User: How does this antibody Fv sit on its target, a bacterial methylated-DNA-[protein]-cysteine S-methyltransferase DNA binding domain-containing protein?

Starting design: VH: QVQLVQSGAEVKKPGASVKVSCKAFGYDLIDFYIHWVRQAPGQGLEWVGWINFKTGDTNYAQKFQGRVTMTRDTSISTAYMELSRLRSDDTAVYYCARAFFFMNVMVIWGQGTMVTVSS VL: DIQMTQSPSSVSASVGDRVTIACRASESISQYLNWYQQRPGKAPQLLIYAANLLYSGVPSRFSGSGSGTDFTLTINSLQPEDFATYYCQQYYSGNLTFGGGTKLEIK

Target: MNKFTERTIKIILSIPAGKIMTYGQIARLAGNPRAARQVVRILHAISHIHHLPWHRVVNAKGEIAIKDDESRFIQVALLKKEGVEFDGNGRILMEKYLNEPDEIDFREKGS

Backbone model:
């Protein structure tokens, strides 16, 4: 597993319940701000393997990017269960819920 | 409305193979897993495996490893399950079900295909 | 594989009753548990996912609870259309497993 993927997994696992991050934000923190599409591919490939909180990742507008209505409903339900609020246009109140970590420690030592 | 429509009932002899199809109408399958689940008469549900419709990657329950093959044809939105070396205890209704990539929640189910294996 | 054990295997109840169905996992599955309803001659239908979230269109008389290894499905004020078999299913591991089912018969 390459370093970008390892970092992406660690960042996504770090998102607290009731908070969200964007694809672009995660790509930047993982070391490549132009790799938002790669973050999407990682989520699709390994979320079920690593039990990633994939529902906590949205686009820059605070919108759920999934187009399938049933799957979108599930993501909305999971976020609402965690206390996340949506505005009248179906967008997340980003000012309140966006997780802004200062720095993610990717160092592995001793173990 | 989303539908999974399965092929018709099959009667097979022991040792034969059966291939069941599952065609999607109304929605694309590309971002989904297709699961296969069977149910012997009067019995519970038993998971057979899944196929990733986009990549063709598969995962089979250990009980079926070596006897089951799952494939798909993305151009016609169809998944297939083939079970070989059939035995009488393979007699069951076989269901396909669509599950979202991120979690294995089977929301959309086919109508089922009865496969009868008798000597 | 993670074994799922349901109890009871069958229950007979009257319209208006409260029914509780149990499901136990052989190891912790967190909240990765679904409940399905299967009416005779029909494919299963999703009732509850993530242990306690009602799927769209499912009546509020259904509820799910539990985490880890012990889970319950509760039907408040049983209706005639609730005559069915109920299955739990874990999706914590990549190899999915179902409980053995609970057949609910209306007296």
């Amino acid at each position: 597993m390459n370093k970008f993927t390892e970092r992406t997994i660690k960042i996504i696992l770090s998102i607290p319940a009731g908070k969200i991050m964007t694809y672009g934000q995660i790509a930047r923190l993982a070391g490549n701000p132009r790799a938002a599409r790669q973050v999407v591919r990682i989520l699709h490939a390994i979320s079920h393997i690593h039990h990633l909180p994939w529902h906590r990742v949205v686009n820059a507008k605070g919108e759920i990017a999934i187009k399938d209505d049933e799957s979108r409903f599930i993501q909305v339900a999971l976020l609402k269960k965690e206390g996340v609020e949506f505005d009248g246009n179906g967008r997340i109140l980003m000012e309140k819920y966006l997780n802004e970590p200062d720095e993610i420690d990717f160092r592995e030592k001793g173990s | 409305q989303v539908q999974l429509v399965q092929s018709g009932a099959e009667v097979k002899k022991p040792g034969a193979s059966v291939k069941v199809s599952c065609k999607a109408f109304g929605y694309d399958l590309i971002d989904f897993y297709i699961h296969w689940v069977r149910q012997a008469p009067g019995q519970g549900l038993e998971w057979v495996g899944w196929i990733n419709f986009k990549t063709g990657d598969t995962n089979y329950a250990q009980k079926f490893q070596g006897r089951v093959t799952m494939t798909r044809d993305t151009s016609i939105s169809t998944a297939y399950m083939e079970l070989s070396r059939l035995r009488s205890d393979d007699t069951a209704v076989y269901y396909c079900a669509r599950a979202f990539f991120f979690m294995n929640v089977m929301v959309i189910w086919g109508q089922g295909t009865m496969v009868t294996v008798s000597s | 594989d993670i074994q799922m054990t349901q109890s009871p295997s069958s229950v007979s109840a009257s319209v208006g009753d409260r029914v509780t169905i149990a499901c136990r996992a052989s190891e912790s599955i967190s909240q990765y548990l679904n409940w399905y309803q299967q009416r005779p001659g029909k494919a299963p239908q999703l009732l509850i996912y993530a242990a306690n979230l009602l799927y769209s269109g499912v009546p509020s008389r259904f509820s799910g609870s539990g985490s880890g290894t012990d889970f319950t499905l509760t039907i408040n004020s049983l209706q005639p259309e609730d005559f069915a078999t109920y299955y739990c299913q874990q999706y914590y591991s990549g190899n999915l497993t179902f409980g053995g089912g609970t057949k609910l018969e209306i007296k």

Reply: It covers a mostly helical surface. In CDR-H3, heavy Phe100 through Met103 lie against a patch including target Leu43, His44, Trp54, Ile66 and Ile74, while heavy Arg98 forms salt bridges with target Asp68 and Glu70. Heavy Tyr33 meets target His48, and the light chain reaches target His51 and the helix bearing Lys81. Numbering is sequential along each chain. All structures and binding effects here come from computation, and none is an experimental measurement.

User: What happens on changing light tyrosine 32 to arginine?

Reply: Predicted binding is reduced. This CDR-L1 tyrosine rests against target His51, and a flexible, charged side chain may substitute poorly for its ring. The mutant cannot be placed reliably, so that explanation is tentative.

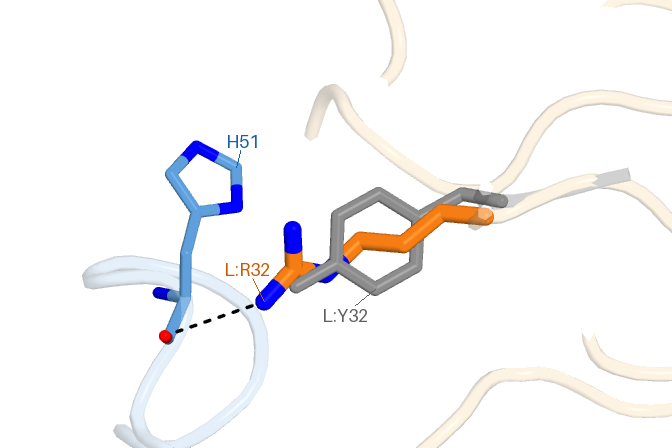
Light tyrosine 32 to arginine beside target His51, with the old side chain gray, the new one orange and target residues blue. Each close-up shows one of several predicted models, with close polar atoms joined by dashes; the text goes by what most predictions agree on, which may be fewer bonds.

User: And light alanine 50 to valine?

Reply: Predicted binding is essentially unchanged. This CDR-L2 position trades a backbone hydrogen bond to target Lys81 for packing against target Leu78, and heavy Phe102 gains a backbone bond with target His48. These effects may cancel, and alanine stays.

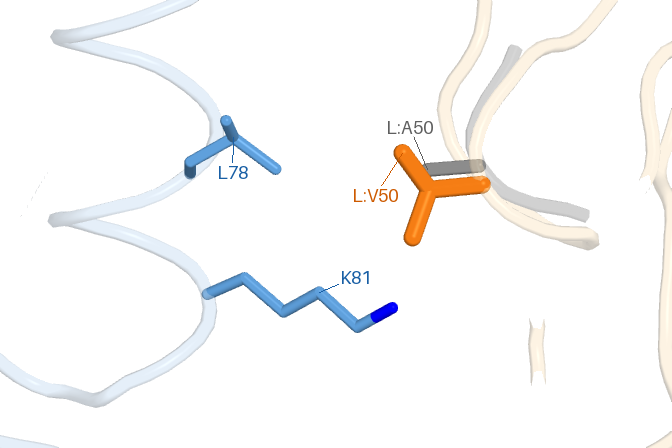
Light alanine 50 to valine, with target Leu78 and Lys81.

User: What about heavy phenylalanine 100 to glutamine?

Reply: It is predicted to be harmless, though it is not kept. The ring contacts target Trp54, Ile66 and Ser71, whereas glutamine only grazes that serine. Heavy Arg98 also loses target Asp68, and heavy Ile108 loses target Glu70. Such tolerance suggests the ring brings little net benefit.

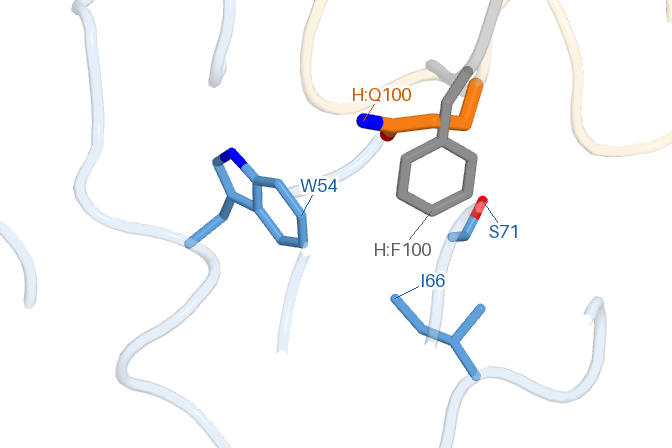
Heavy phenylalanine 100 to glutamine, with target Trp54, Ile66 and Ser71.

User: How does light leucine 53 to tyrosine fare?

Reply: It ranks worse. The CDR-L2 leucine fits against target Ala77, Leu78 and Lys81. A larger ring may crowd that helix, but the mutant's placement is too uncertain to tell.

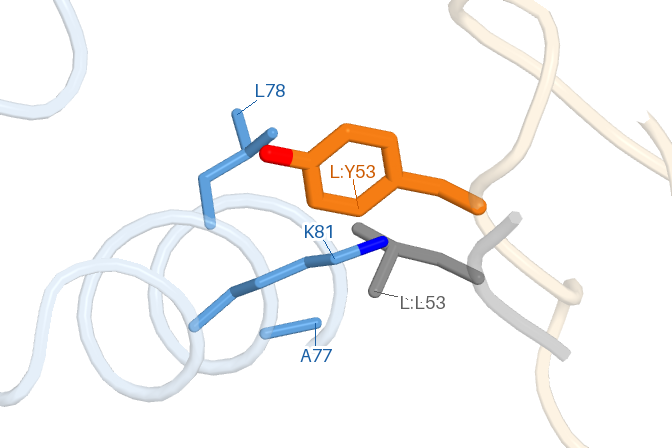
Light leucine 53 to tyrosine, with target Ala77, Leu78 and Lys81.

User: And heavy phenylalanine 100 to valine?

Reply: Predicted binding is improved, and this mutant becomes the parent for further comparisons. Valine leaves target Trp54 and Ile66 and nestles against Glu70, Ser71 and Ile74. The backbones of heavy Asp31 and Phe101 gain hydrogen bonds to target His44 and Ser71 respectively, and heavy Asn104 meets target His48. A compact, branched side chain probably lets the loop settle better.

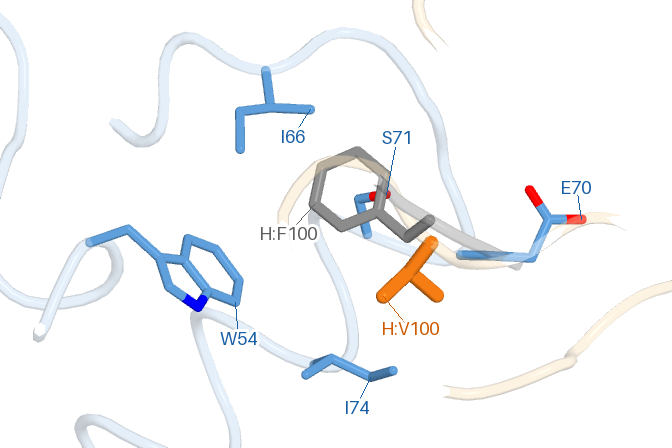
Heavy phenylalanine 100 to valine, with target Trp54, Ile66, Glu70, Ser71 and Ile74.

User: What does heavy phenylalanine 102 to aspartate do?

Reply: It ranks far worse than the parent. The phenylalanine sits among target Leu43, His44, Ser47, Trp54 and Ile66, its backbone bonded to that of target His48. No dependable structure emerges for the mutant, but burying a charge in this largely hydrophobic pocket is likely costly.

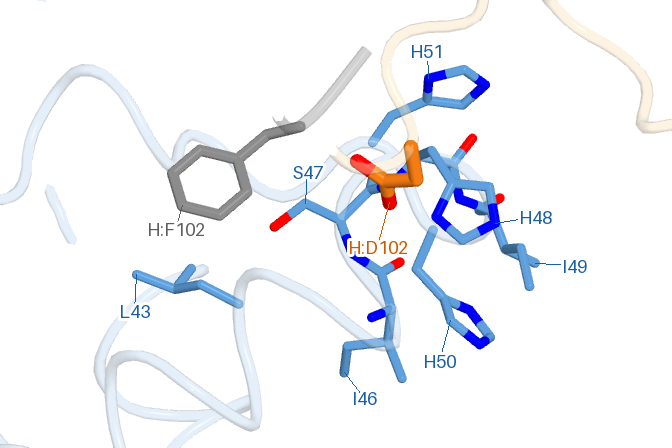
Heavy phenylalanine 102 to aspartate, overlaid on the parent's pose, with target residues including Leu43, Ser47 and His48.

User: And heavy phenylalanine 102 to proline?

Reply: This replacement is predicted to be harmful. Proline retains only target Ser47 and Trp54, and heavy Asn104 loses target His48. New packing by heavy Tyr27, Trp50 and Phe101 apparently cannot make up for an underfilled pocket.

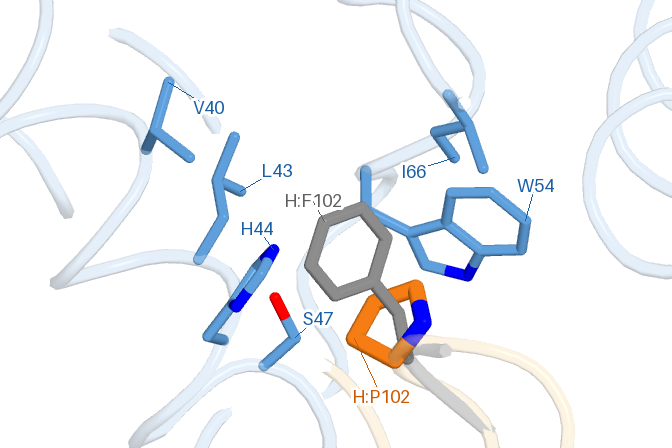
Heavy phenylalanine 102 to proline, with target Val40, Leu43, His44, Ser47, Trp54 and Ile66.

User: What about heavy valine 100 to histidine?

Reply: The mutant ranks worse, so valine stays. Histidine keeps target Ser71 but loses Glu70 and Ile74, and the backbone hydrogen bonds from heavy Asp31 and Phe101 disappear. This fits a preference for something small and nonpolar here.

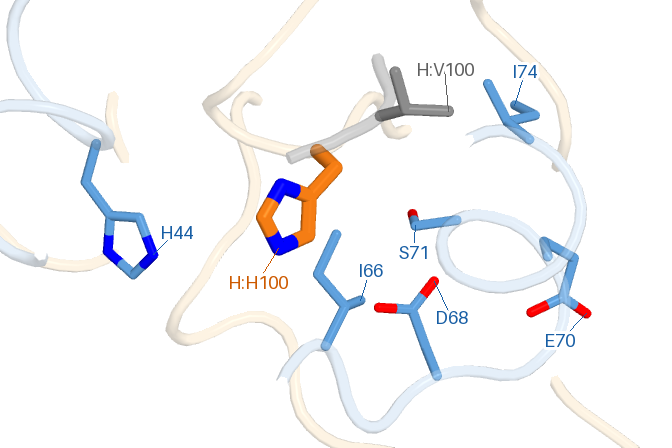
Heavy valine 100 to histidine, with target residues including Glu70, Ser71 and Ile74.

User: And heavy phenylalanine 101 to alanine?

Reply: Predicted binding is greatly improved, making this the new parent. Alanine gives up the ring's contacts with target His44 and Ile66 but keeps the backbone bond to target Ser71. Light Gln31 and Asn52 lose their hydrogen bonds to target Lys81, and light Leu53 loses target Leu78. These losses do not explain the gain, though removing the ring may relieve strain.

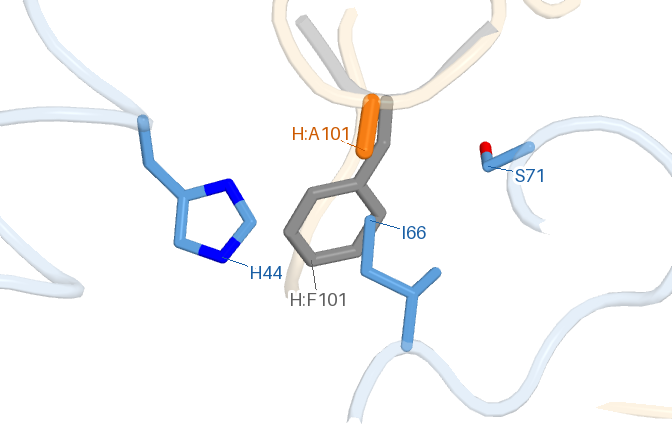
Heavy phenylalanine 101 to alanine, with target His44, Ile66 and Ser71.

User: How does light asparagine 95 to proline fare?

Reply: It ranks about level with the parent, which is retained. Neither residue at this CDR-L3 position makes lasting contact with the target.

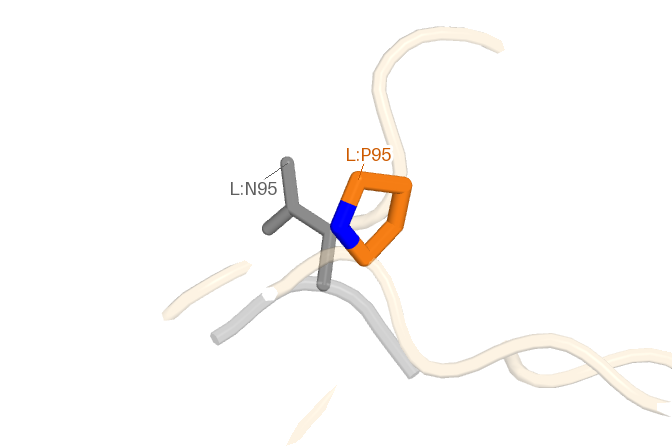
Light asparagine 95 to proline, with no target residue near enough to draw.

User: And light tyrosine 49 to glycine?

Reply: Predicted binding is reduced. This framework tyrosine leans on target Ile74, which glycine cannot reach. Light Asn52 regains target Lys81 and light Leu53 regains target Leu78, but the lost hydrophobic contact seems to matter more.

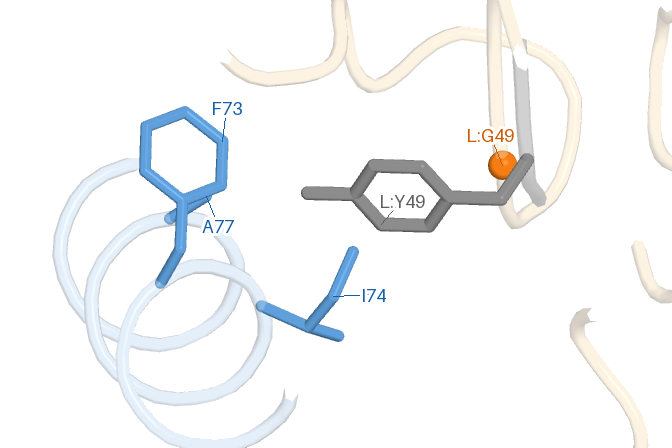
Light tyrosine 49 to glycine, with target Phe73, Ile74 and Ala77.

User: What about heavy asparagine 52 to aspartate?

Reply: The replacement is predicted to be helpful and is carried forward. The CDR-H2 asparagine has no stable target contact, whereas aspartate touches and hydrogen-bonds to target His44, plausibly because a carboxylate is a stronger acceptor. Heavy Tyr33 gains packing against that histidine while losing a bond to the backbone of target Ala45. At target His48, heavy Trp50 adds packing and heavy Asn104 a hydrogen bond.

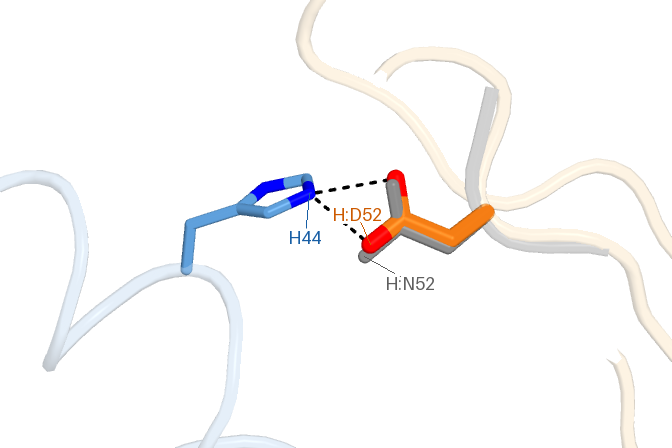
Heavy asparagine 52 to aspartate, with target His44.

User: And heavy lysine 54 to serine?

Reply: Predicted binding is about the same, and lysine stays. Both residues merely brush target His44 from CDR-H2, so little seems to depend on either.

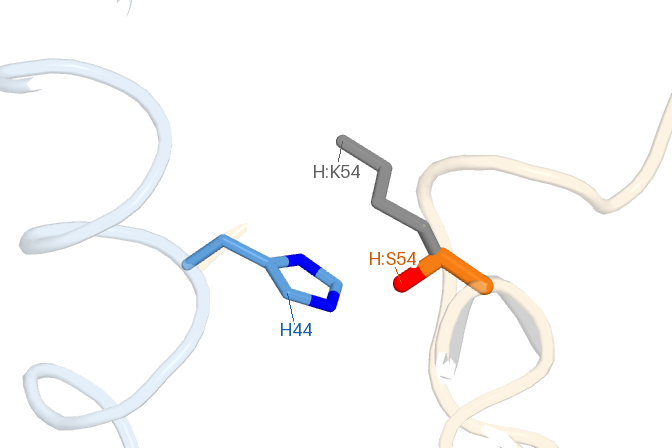
Heavy lysine 54 to serine, with target His44.

User: What does heavy asparagine 104 to tyrosine do?

Reply: It sharply reduces predicted binding. The CDR-H3 asparagine lies against target His48 and hydrogen-bonds to it. Tyrosine bonds to that residue's backbone instead and also reaches target Trp54, while heavy Ala101 and Met103 gain packing. However, heavy Tyr33 loses its hold on target His48, and heavy Asp31 its bond to target His44. The bulky ring appears to displace interactions worth more than those it adds.

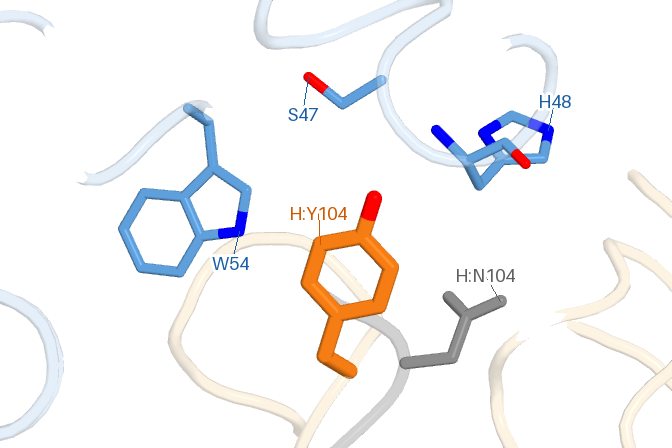
Heavy asparagine 104 to tyrosine, with target Ser47, His48 and Trp54.

User: And heavy asparagine 104 to glutamine?

Reply: This is predicted to be harmless, and the parent stands. Glutamine preserves the packing and hydrogen bond with target His48, suggesting either amide serves. Backbone bonds from heavy Phe102 and light Tyr91 are lost, perhaps offset by new packing from heavy Ala101 and light Tyr92.

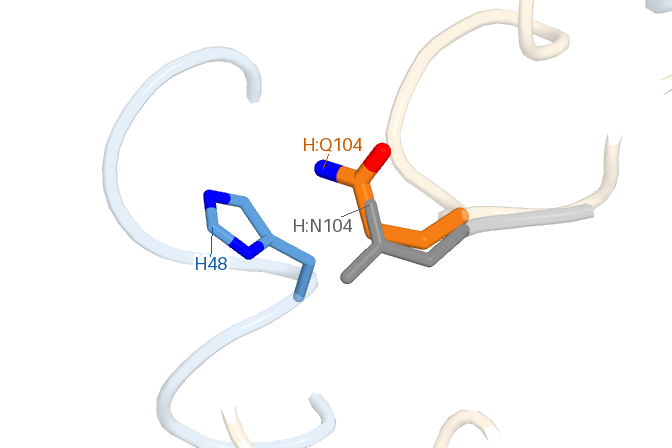
Heavy asparagine 104 to glutamine, with target His48.

User: What about heavy tyrosine 33 to asparagine?

Reply: The mutant ranks worse. This CDR-H1 tyrosine spans target His44 and His48, packing against and hydrogen-bonding to both, while asparagine keeps only a bond to the latter. Heavy Asp52 also loses target His44, and heavy Asn104 its bond to target His48, so the ring probably organizes its neighbours.

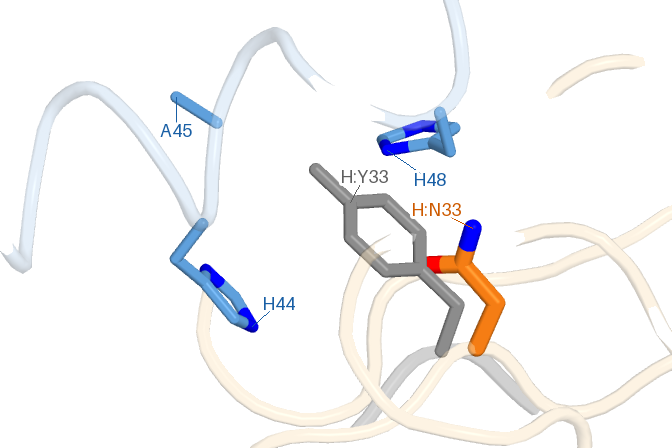
Heavy tyrosine 33 to asparagine, with target His44, Ala45 and His48.

User: Which design ranks best overall?

Reply: The one combining three heavy chain replacements: phenylalanine 100 to valine, phenylalanine 101 to alanine and asparagine 52 to aspartate. It ranks far better than the start, and its interface is predicted with confidence.

Its sequence: VH: QVQLVQSGAEVKKPGASVKVSCKAFGYDLIDFYIHWVRQAPGQGLEWVGWIDFKTGDTNYAQKFQGRVTMTRDTSISTAYMELSRLRSDDTAVYYCARAVAFMNVMVIWGQGTMVTVSS VL: DIQMTQSPSSVSASVGDRVTIACRASESISQYLNWYQQRPGKAPQLLIYAANLLYSGVPSRFSGSGSGTDFTLTINSLQPEDFATYYCQQYYSGNLTFGGGTKLEIK

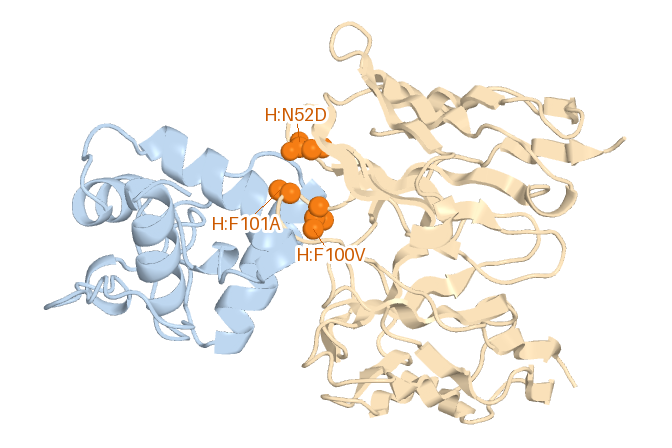
The whole complex, with the target pale blue, the binder pale orange and side chains that differ from the start as orange spheres.

User: What does this target want from a binder?

Reply: The predictions favor a large hydrophobic anchor, heavy Phe102, in the pocket lined by target Leu43, Trp54 and Ile66, preceded by compact side chains at heavy Val100 and Ala101. Around target His44 and His48, they favor an aromatic ring at heavy Tyr33, a carboxylate at heavy Asp52 and an amide at heavy position 104. Heavy Arg98 pairs with target Asp68 and Glu70, though no mutant tests it. Support comes from the rings of light Tyr32 and Tyr49 and the aliphatic light Leu53.

They argue against charge or proline at heavy 102, rings at heavy 100, 101 and 104 or light 53, and removing the tyrosines at heavy 33, light 32 and light 49. Extra contacts alone are a poor guide: predicted binding seems to depend more on keeping the anchor seated and target His44 and His48 engaged.